Designing a minibinder for the ribosomal processing protease Prp

The binder covers a mostly helical surface of the ribosomal processing cysteine protease Prp from Proteinivoraceae, where leucines, isoleucines and alanines lie among threonines and a few charged side chains. Every structure and outcome here is a computer prediction, based on how a model rates the interface, and none has been measured.

Target sequence: MVKVSFKKEKENYVGYEIVGHSGYSQHGEDIVCAAISALAQTTLLGIKKLVTEDLTYDVRSGYLKVTYPKKLTEKQRADVNLLTEAMFLGLREIEKQYEKYLKVSIVSI

Starting binder, 89 residues: SFFFFLFSLGFDEEDFEEALEEVIEVMDEELAEELKKLSNGGGNDLIDIIFEHLAVIAAVYKKNQNVSEKEFREGIREALRIALEALRS

This is the structural model for those sequences.
């Protein structure tokens, strides 16, 4: 199972974390894991190229953690929230179809 | 549809559909063939979700503009290639 958690402070996303492997398929056909990776990687790319390079991420096999800077302009914060919300909504649609393999949560602080 | 759900993010339907068409327009022949193969193998719901996400990225690109049209198209093509390569593995 893959677990994706988004950390949110009031209305603002502060980062996301992805842990695990889905175990959906034995050999190169884990389309659930592939779709999760596609959403996470394109979101990270979009933020880095369009909003700020000043984000922190830790990448290992079966693990990705992205943390946004605490000091963002109003425009940067709006764009980060928009891109991160889009990722969350996309993952939630995957979860509806593949709930044995993906769990998505938002943790408010 | 997913478009109505995503419109709560601050984009109207016309802006979002235009962004999605631009994602499709930047595909080269190789990427289009890879997409067709994935679609024939099932998982169209996953492909739709990914393309809707790419359309949001494209919309953010257009609204943040210090980026030339060429740089915009190259950036979206890079994101599309990343997404399709992930789906192949």
């Amino acid at each position: 199972m893959v677990k994706v958690s988004f950390k949110k402070e009031k209305e603002n996303y502060v980062g996301y974390e992805i842990v695990g492997h889905s175990g959906y398929s034995q050999h190169g056909e884990d389309i659930v894991c592939a779709a999760i990776s596609a959403l996470a990687q394109t979101t990270l790319l979009g933020i880095k190229k369009l909003v700020t390079e000043d984000l922190t991420y830790d990448v290992r096999s079966g693990y990705l953690k992205v943390t946004y800077p605490k000091k963002l302009t109003e425009k940067q914060r709006a764009d980060v929230n928009l891109l991160t919300e889009a990722m969350f909504l996309g993952l939630r649609e995957i979860e509806k179809q593949y709930e044995k393999y993906l769990k998505v949560s938002i943790v408010s602080i | 549809s997913f478009f109505f759900f995503l419109f709560s993010l601050g984009f109207d339907e016309e802006d979002f559909e235009e962004a999605l068409e631009e994602v499709i327009e930047v595909m080269d022949e190789e990427l289009a063939e890879e997409l067709k193969k994935l679609s024939n193998g099932g998982g169209n719901d996953l492909i739709d979700i990914i393309f809707e996400h790419l359309a949001v990225i494209a919309a953010v690109y257009k609204k943040n503009q210090n980026v030339s049209e060429k740089e915009f198209r190259e950036g979206i093509r890079e994101a599309l290639r990343i997404a399709l390569e992930a789906l192949r593995s």

The starting binder meets the target through helices 1, 4 and 5, and serves as the first running best.

What happens with tryptophan in place of His53, glutamate in place of Asn64 and histidine in place of Ala83?

Prediction: This design comes out far behind. In helix 4, the binder's His53 lies against target Leu39, Ala86 and Met87 and hydrogen bonds to Thr43, while the other two positions only graze the target. After the replacements, the model cannot place the binder reliably. Tryptophan may be too bulky here, though the three effects cannot be separated.

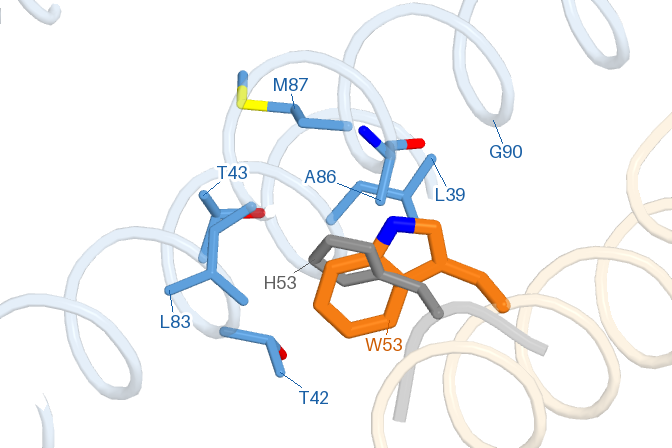
Tryptophan (orange) in place of binder His53 (gray), with target residues in blue, including Leu39, Thr43 and Met87. Only one of the repeated predictions is pictured each time, with dashes for its possible hydrogen bonds; the text counts only contacts that most of the models share.

How does the binder fare with phenylalanine in place of Leu6 and tryptophan in place of Ile57?

Prediction: It comes out behind the running best. Position 6, in helix 1, makes no lasting contact in either form. In helix 4, Ile57 rests on target Thr42, whereas tryptophan hydrogen bonds to that residue's backbone and reaches Gly46. Despite some gains elsewhere, binder Val56 loses target Ala86 and binder Val60 loses target Leu50, suggesting that the large ring disturbs its neighbours' fit.

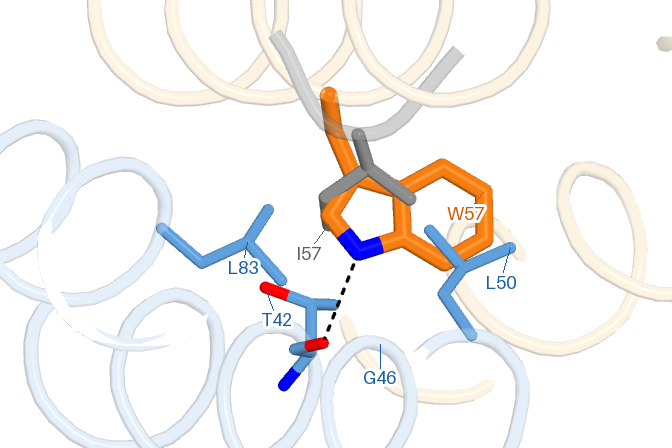
Tryptophan in place of binder Ile57, with target Thr42, Gly46, Leu50 and Leu83.

What about tyrosine in place of Ile49, lysine in place of Val60 and phenylalanine in place of Tyr61, all in helix 4?

Prediction: The combination falls far behind, with no dependable arrangement of the complex. Originally, Ile49 covers target Gly90, Glu93 and Ile94, Val60 meets target Leu50, Leu82 and Leu83, and Tyr61 also touches target Leu50. Burying a charged lysine among three leucines is one plausible cause.

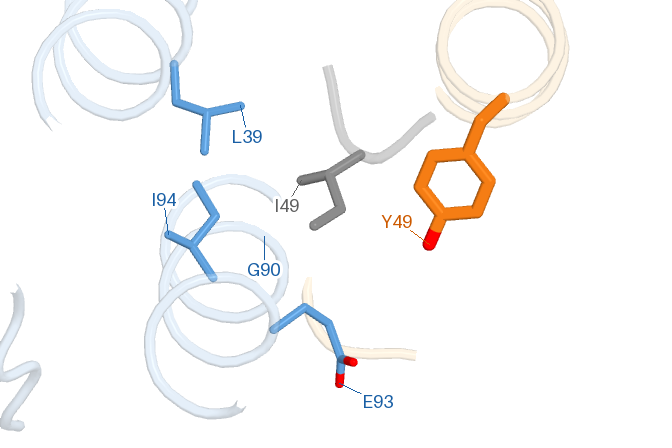
Tyrosine in place of binder Ile49, overlaid on the earlier pose, with target Gly90, Glu93 and Ile94.

What follows from leucine in place of Asn64, isoleucine in place of Ala79 and methionine in place of Ala86?

Prediction: This design ends up far behind. Asn64 only brushes target Leu50, and in helix 5, Ala79 grazes target Thr42 and Leu45 while Ala86 sits on target Ala38. The nonpolar replacements yield no trustworthy structure, so the contacts do not show which is responsible.

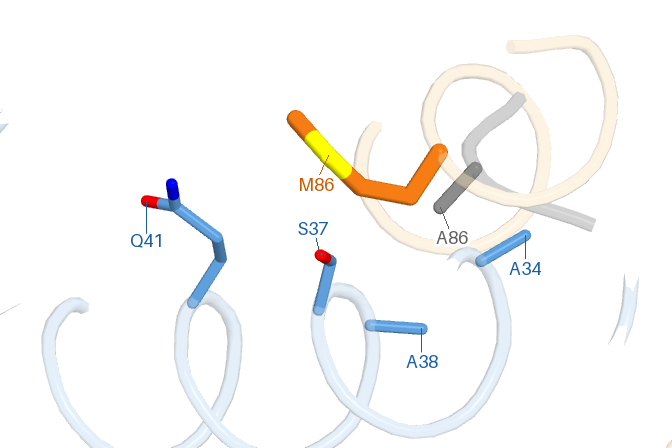
Methionine in place of binder Ala86, with target Ala34, Ser37, Ala38 and Gln41.

What does isoleucine in place of His53 do on its own?

Prediction: It puts the design far behind, and the binder has no reliable placement. Isoleucine is nonpolar, like target Leu39, Ala86 and Met87, but it cannot reproduce histidine's hydrogen bond to Thr43. The site appears to need that polar partner, the compact flat ring, or both.

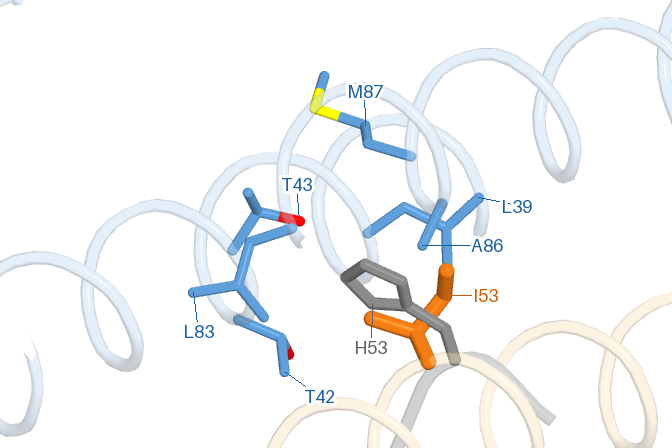
Isoleucine in place of binder His53, with target Leu39, Thr43, Ala86 and Met87.

How do phenylalanine in place of Leu46, arginine in place of Ile50 and leucine in place of Tyr61 affect the design?

Prediction: Together they leave it far behind. In helix 4, Leu46 nestles among target Ile31, Ala35, Ile94 and Tyr98, Ile50 covers target Ala35 and Ala38, and Tyr61 meets target Leu50. The new complex is too uncertain to interpret, but extra bulk or charge could spoil this largely nonpolar fit.

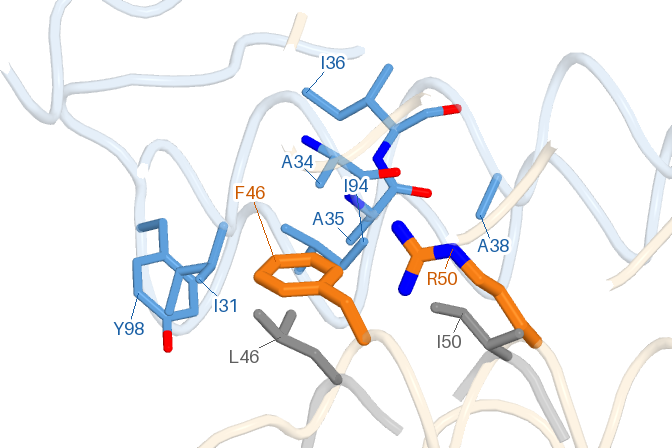
Phenylalanine in place of binder Leu46 and arginine in place of Ile50, overlaid on the earlier pose, with target Ile31, Ala35, Ala38 and Tyr98.

What happens with only arginine in place of Ile50?

Prediction: The design comes out far behind, and this replacement alone is enough to make its placement uncertain. Target Ala35 and Ala38 offer methyl groups, which suit isoleucine but probably do little to compensate for taking a charge out of water.

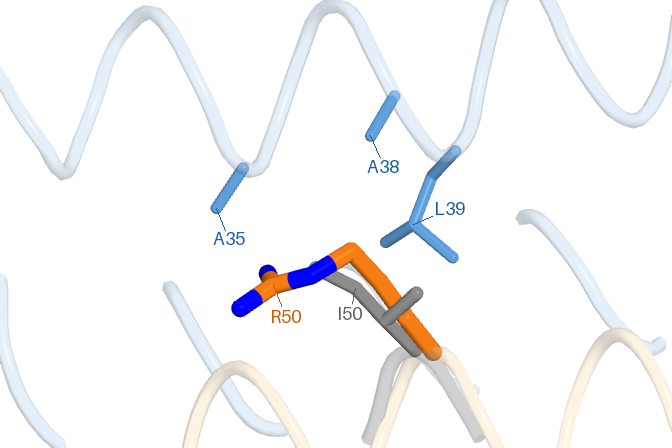
Arginine in place of binder Ile50, with target Ala35, Ala38 and Leu39.

What is the effect of methionine in place of Phe5, in helix 1?

Prediction: This design comes out ahead and becomes the running best, so Met5 is carried forward. Both side chains lie against target Leu89, and binder Ile57 now also reaches target Leu83. Flexible methionine may let the helices settle more comfortably than a rigid ring does.

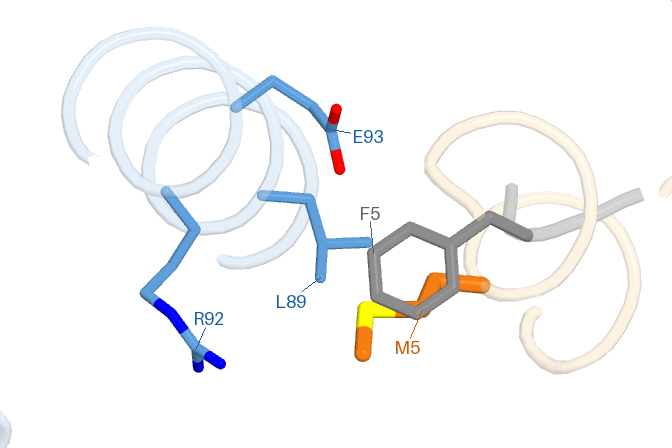
Methionine in place of binder Phe5, with target Leu89, Arg92 and Glu93.

What comes of histidine in place of Phe2, valine in place of Ile57 and tyrosine in place of Ala79?

Prediction: The result is far behind, without a credible bound structure. In the running best, Phe2 touches target Leu89, Ile57 spans target Thr42 and Leu83, and Ala79 hardly reaches target Thr42 and Leu45. Shortening residue 57 may remove useful packing, but either new polar ring could also contribute.

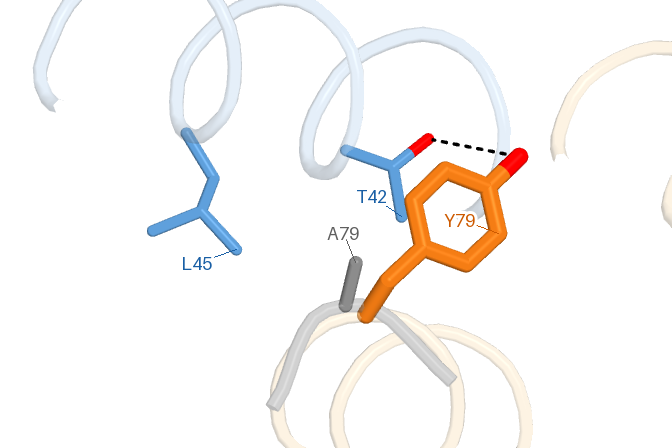
Tyrosine in place of binder Ala79, with target Thr42 and Leu45.

How does the design fare with isoleucine in place of Leu46, leucine in place of Val60 and phenylalanine in place of Ala79?

Prediction: It moves ahead, and all three replacements join the running best. Where alanine made little contact, Phe79 lies across target Thr42, Leu45, Gly46 and Lys49. Ile46 keeps target Ile31, Ala35 and Tyr98 but loses Ile94, while Leu60 keeps target Leu50, Asp79 and Leu83 but loses Leu82. In helix 1, Leu6 gains contacts as Leu9 loses its own. Filling the space at position 79 is a plausible benefit, although it is not isolated here.

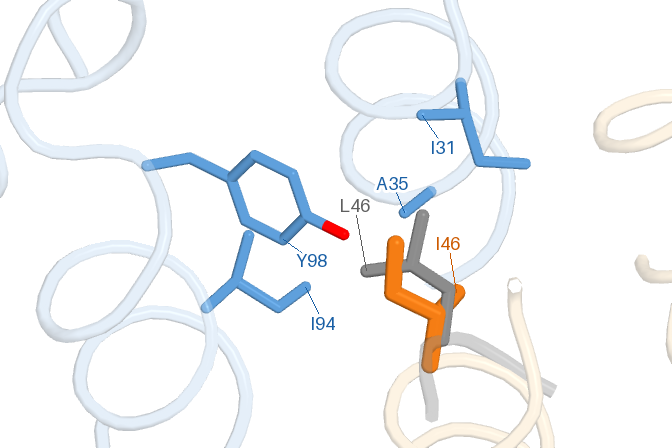
Isoleucine in place of binder Leu46, with target Ile31, Ala35, Ile94 and Tyr98.

What about leucine in place of Phe79?

Prediction: The two designs come out about level, and Phe79 stays. Leucine holds on to target Thr42 and Leu45 but gives up Gly46 and Lys49, with mixed gains and losses elsewhere. An aromatic ring therefore seems unnecessary at this position.

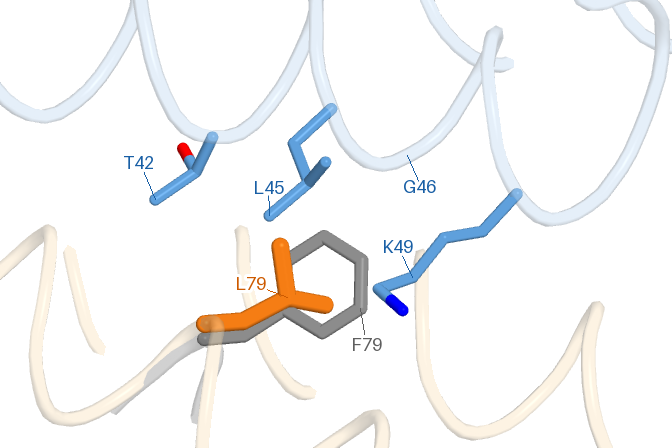
Leucine in place of binder Phe79, with target Thr42, Leu45, Gly46 and Lys49.

What results from methionine in place of His53, serine in place of Ile57 and leucine in place of Ser89?

Prediction: This design drops far behind, and its position on the target is unresolved. Methionine is a poor substitute for histidine as a hydrogen bond partner for target Thr43, and serine offers target Thr42 less surface than isoleucine. Those changes seem likelier causes than replacing the terminal Ser89, which has no consistent contact.

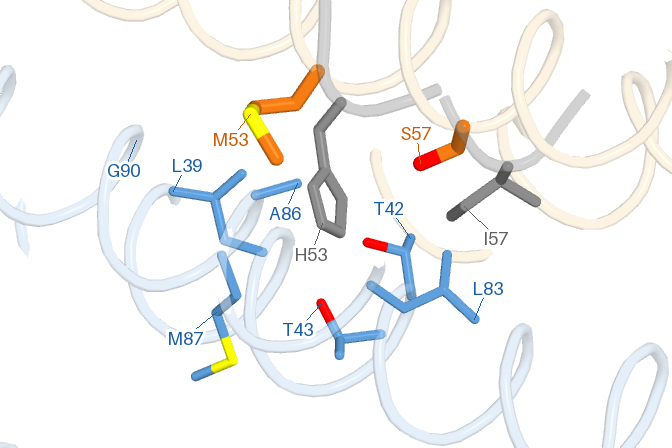
Methionine in place of binder His53 and serine in place of Ile57, with target Leu39, Thr42, Thr43 and Leu83.

How do valine in place of Phe2, glutamine in place of Met5 and methionine in place of Ile49 compare with the running best?

Prediction: They come out roughly even with it, and none is kept. Position 2 retains target Leu89 and trades Ala86 for Glu93. Gln5 also retains Leu89 and adds a hydrogen bond to target Arg92, while Met49 covers target Gly90, Glu93 and Ile94 just as isoleucine does. These positions appear to tolerate some variety when packing is preserved, although opposing effects could cancel.

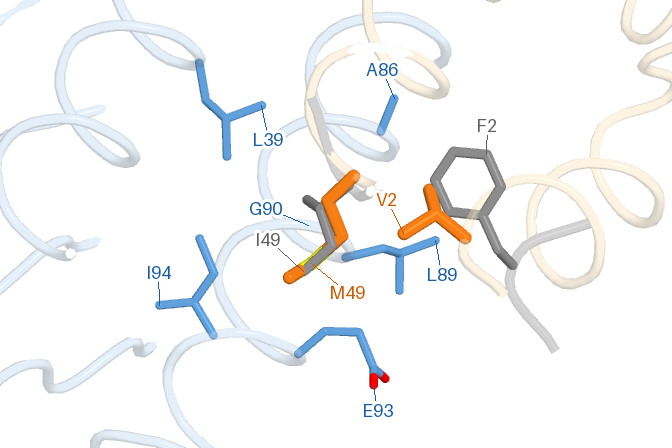
Methionine in place of binder Ile49 and valine in place of Phe2, with target Leu89, Gly90, Glu93 and Ile94.

What happens with phenylalanine in place of Ile50 and histidine in place of Ile82?

Prediction: The pair lands far behind. Phe50 still touches target Ala38, and position 82, in helix 5, switches from target Thr42 to Leu45. Binder Leu54 and Phe79 also lose Thr42, although His53 gains a hydrogen bond to it. Poorer packing around that threonine may explain the result, with either replacement a possible cause.

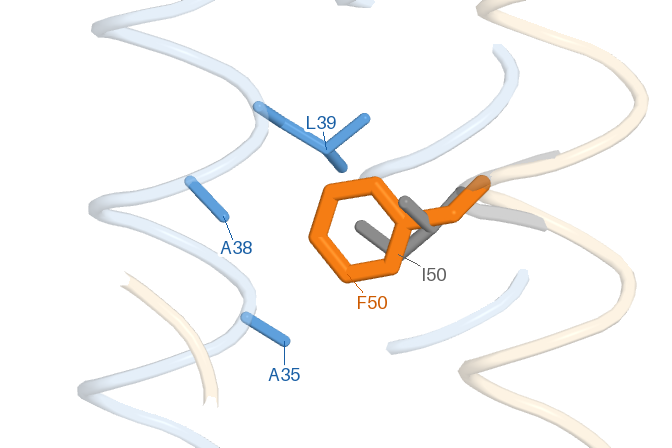
Phenylalanine in place of binder Ile50, with target Ala35, Ala38 and Leu39.

What does serine in place of Ile57 do by itself?

Prediction: It leaves the design far behind. Isoleucine's contact with target Thr42 disappears, and serine only skims target Leu50 and Leu83. Binder Asn64 also loses its hydrogen bond to the backbone of target Leu50. The small polar side chain probably leaves a gap that packing gains elsewhere cannot offset.

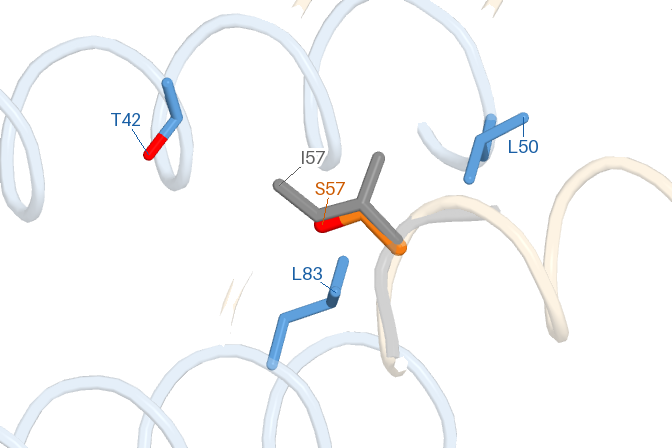
Serine in place of binder Ile57, with target Thr42, Leu50 and Leu83.

What is the effect of arginine in place of Asn64 and leucine in place of Ala86?

Prediction: This design comes out ahead, and both replacements are kept. At the end of helix 4, Asn64 hydrogen bonds to target Lys75, Asp79 and the backbone of Leu50. Arginine instead lies along Lys75 and Asp79 and forms a salt bridge with the aspartate, despite the lysine's nearby positive charge. Leu86 keeps alanine's contacts with target Ser37 and Ala38 and adds Gln41. The gain could come from charge pairing, broader packing or both.

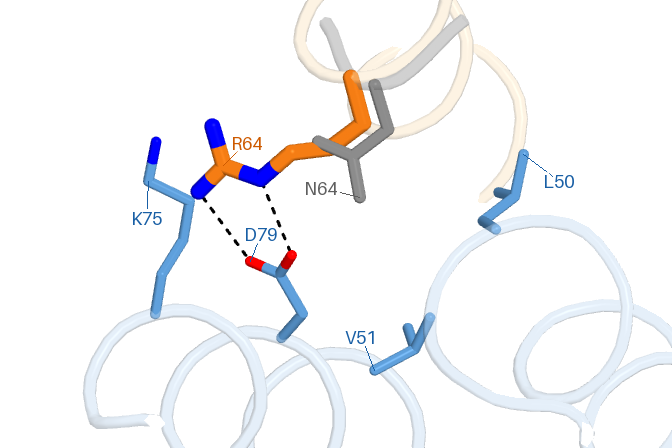
Arginine in place of binder Asn64, with target Leu50, Val51, Lys75 and Asp79.

That design is the best overall, coming out far ahead of the start in the prediction, with a confidently modelled interface. It carries Met5, Ile46, Leu60, Arg64, Phe79 and Leu86.

Final sequence: SFFFMLFSLGFDEEDFEEALEEVIEVMDEELAEELKKLSNGGGNDIIDIIFEHLAVIAALYKKRQNVSEKEFREGIREFLRIALELLRS

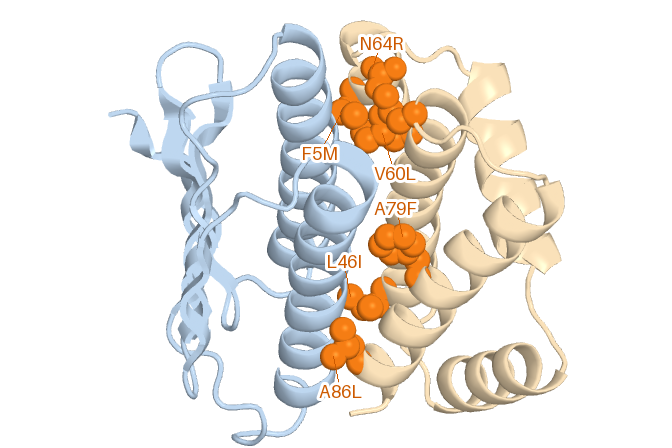
The final complex, with the target pale blue, the binder pale orange and side chains that differ from the start as orange spheres.

Against this target, the predictions favor a mainly nonpolar face on binder helix 4, built around His53 and its hydrogen bond to target Thr43. Single replacements give the clearest support for keeping that histidine and the isoleucines at 50 and 57. Medium-sized nonpolar side chains at 46, 49 and 60 extend the face, and methionine is preferred to phenylalanine at 5, beside target Leu89. Phenylalanine or leucine suits position 79, against target Leu45. Arginine at 64, facing target Asp79, and leucine at 86, over target Ala38, are favored as a pair.

The predictions argue against a purely nonpolar side chain at 53, arginine at 50 and a small polar residue at 57. Large rings at 50, 53 or 57 and lysine at 60 also look unfavorable, though that evidence comes only from designs with several replacements.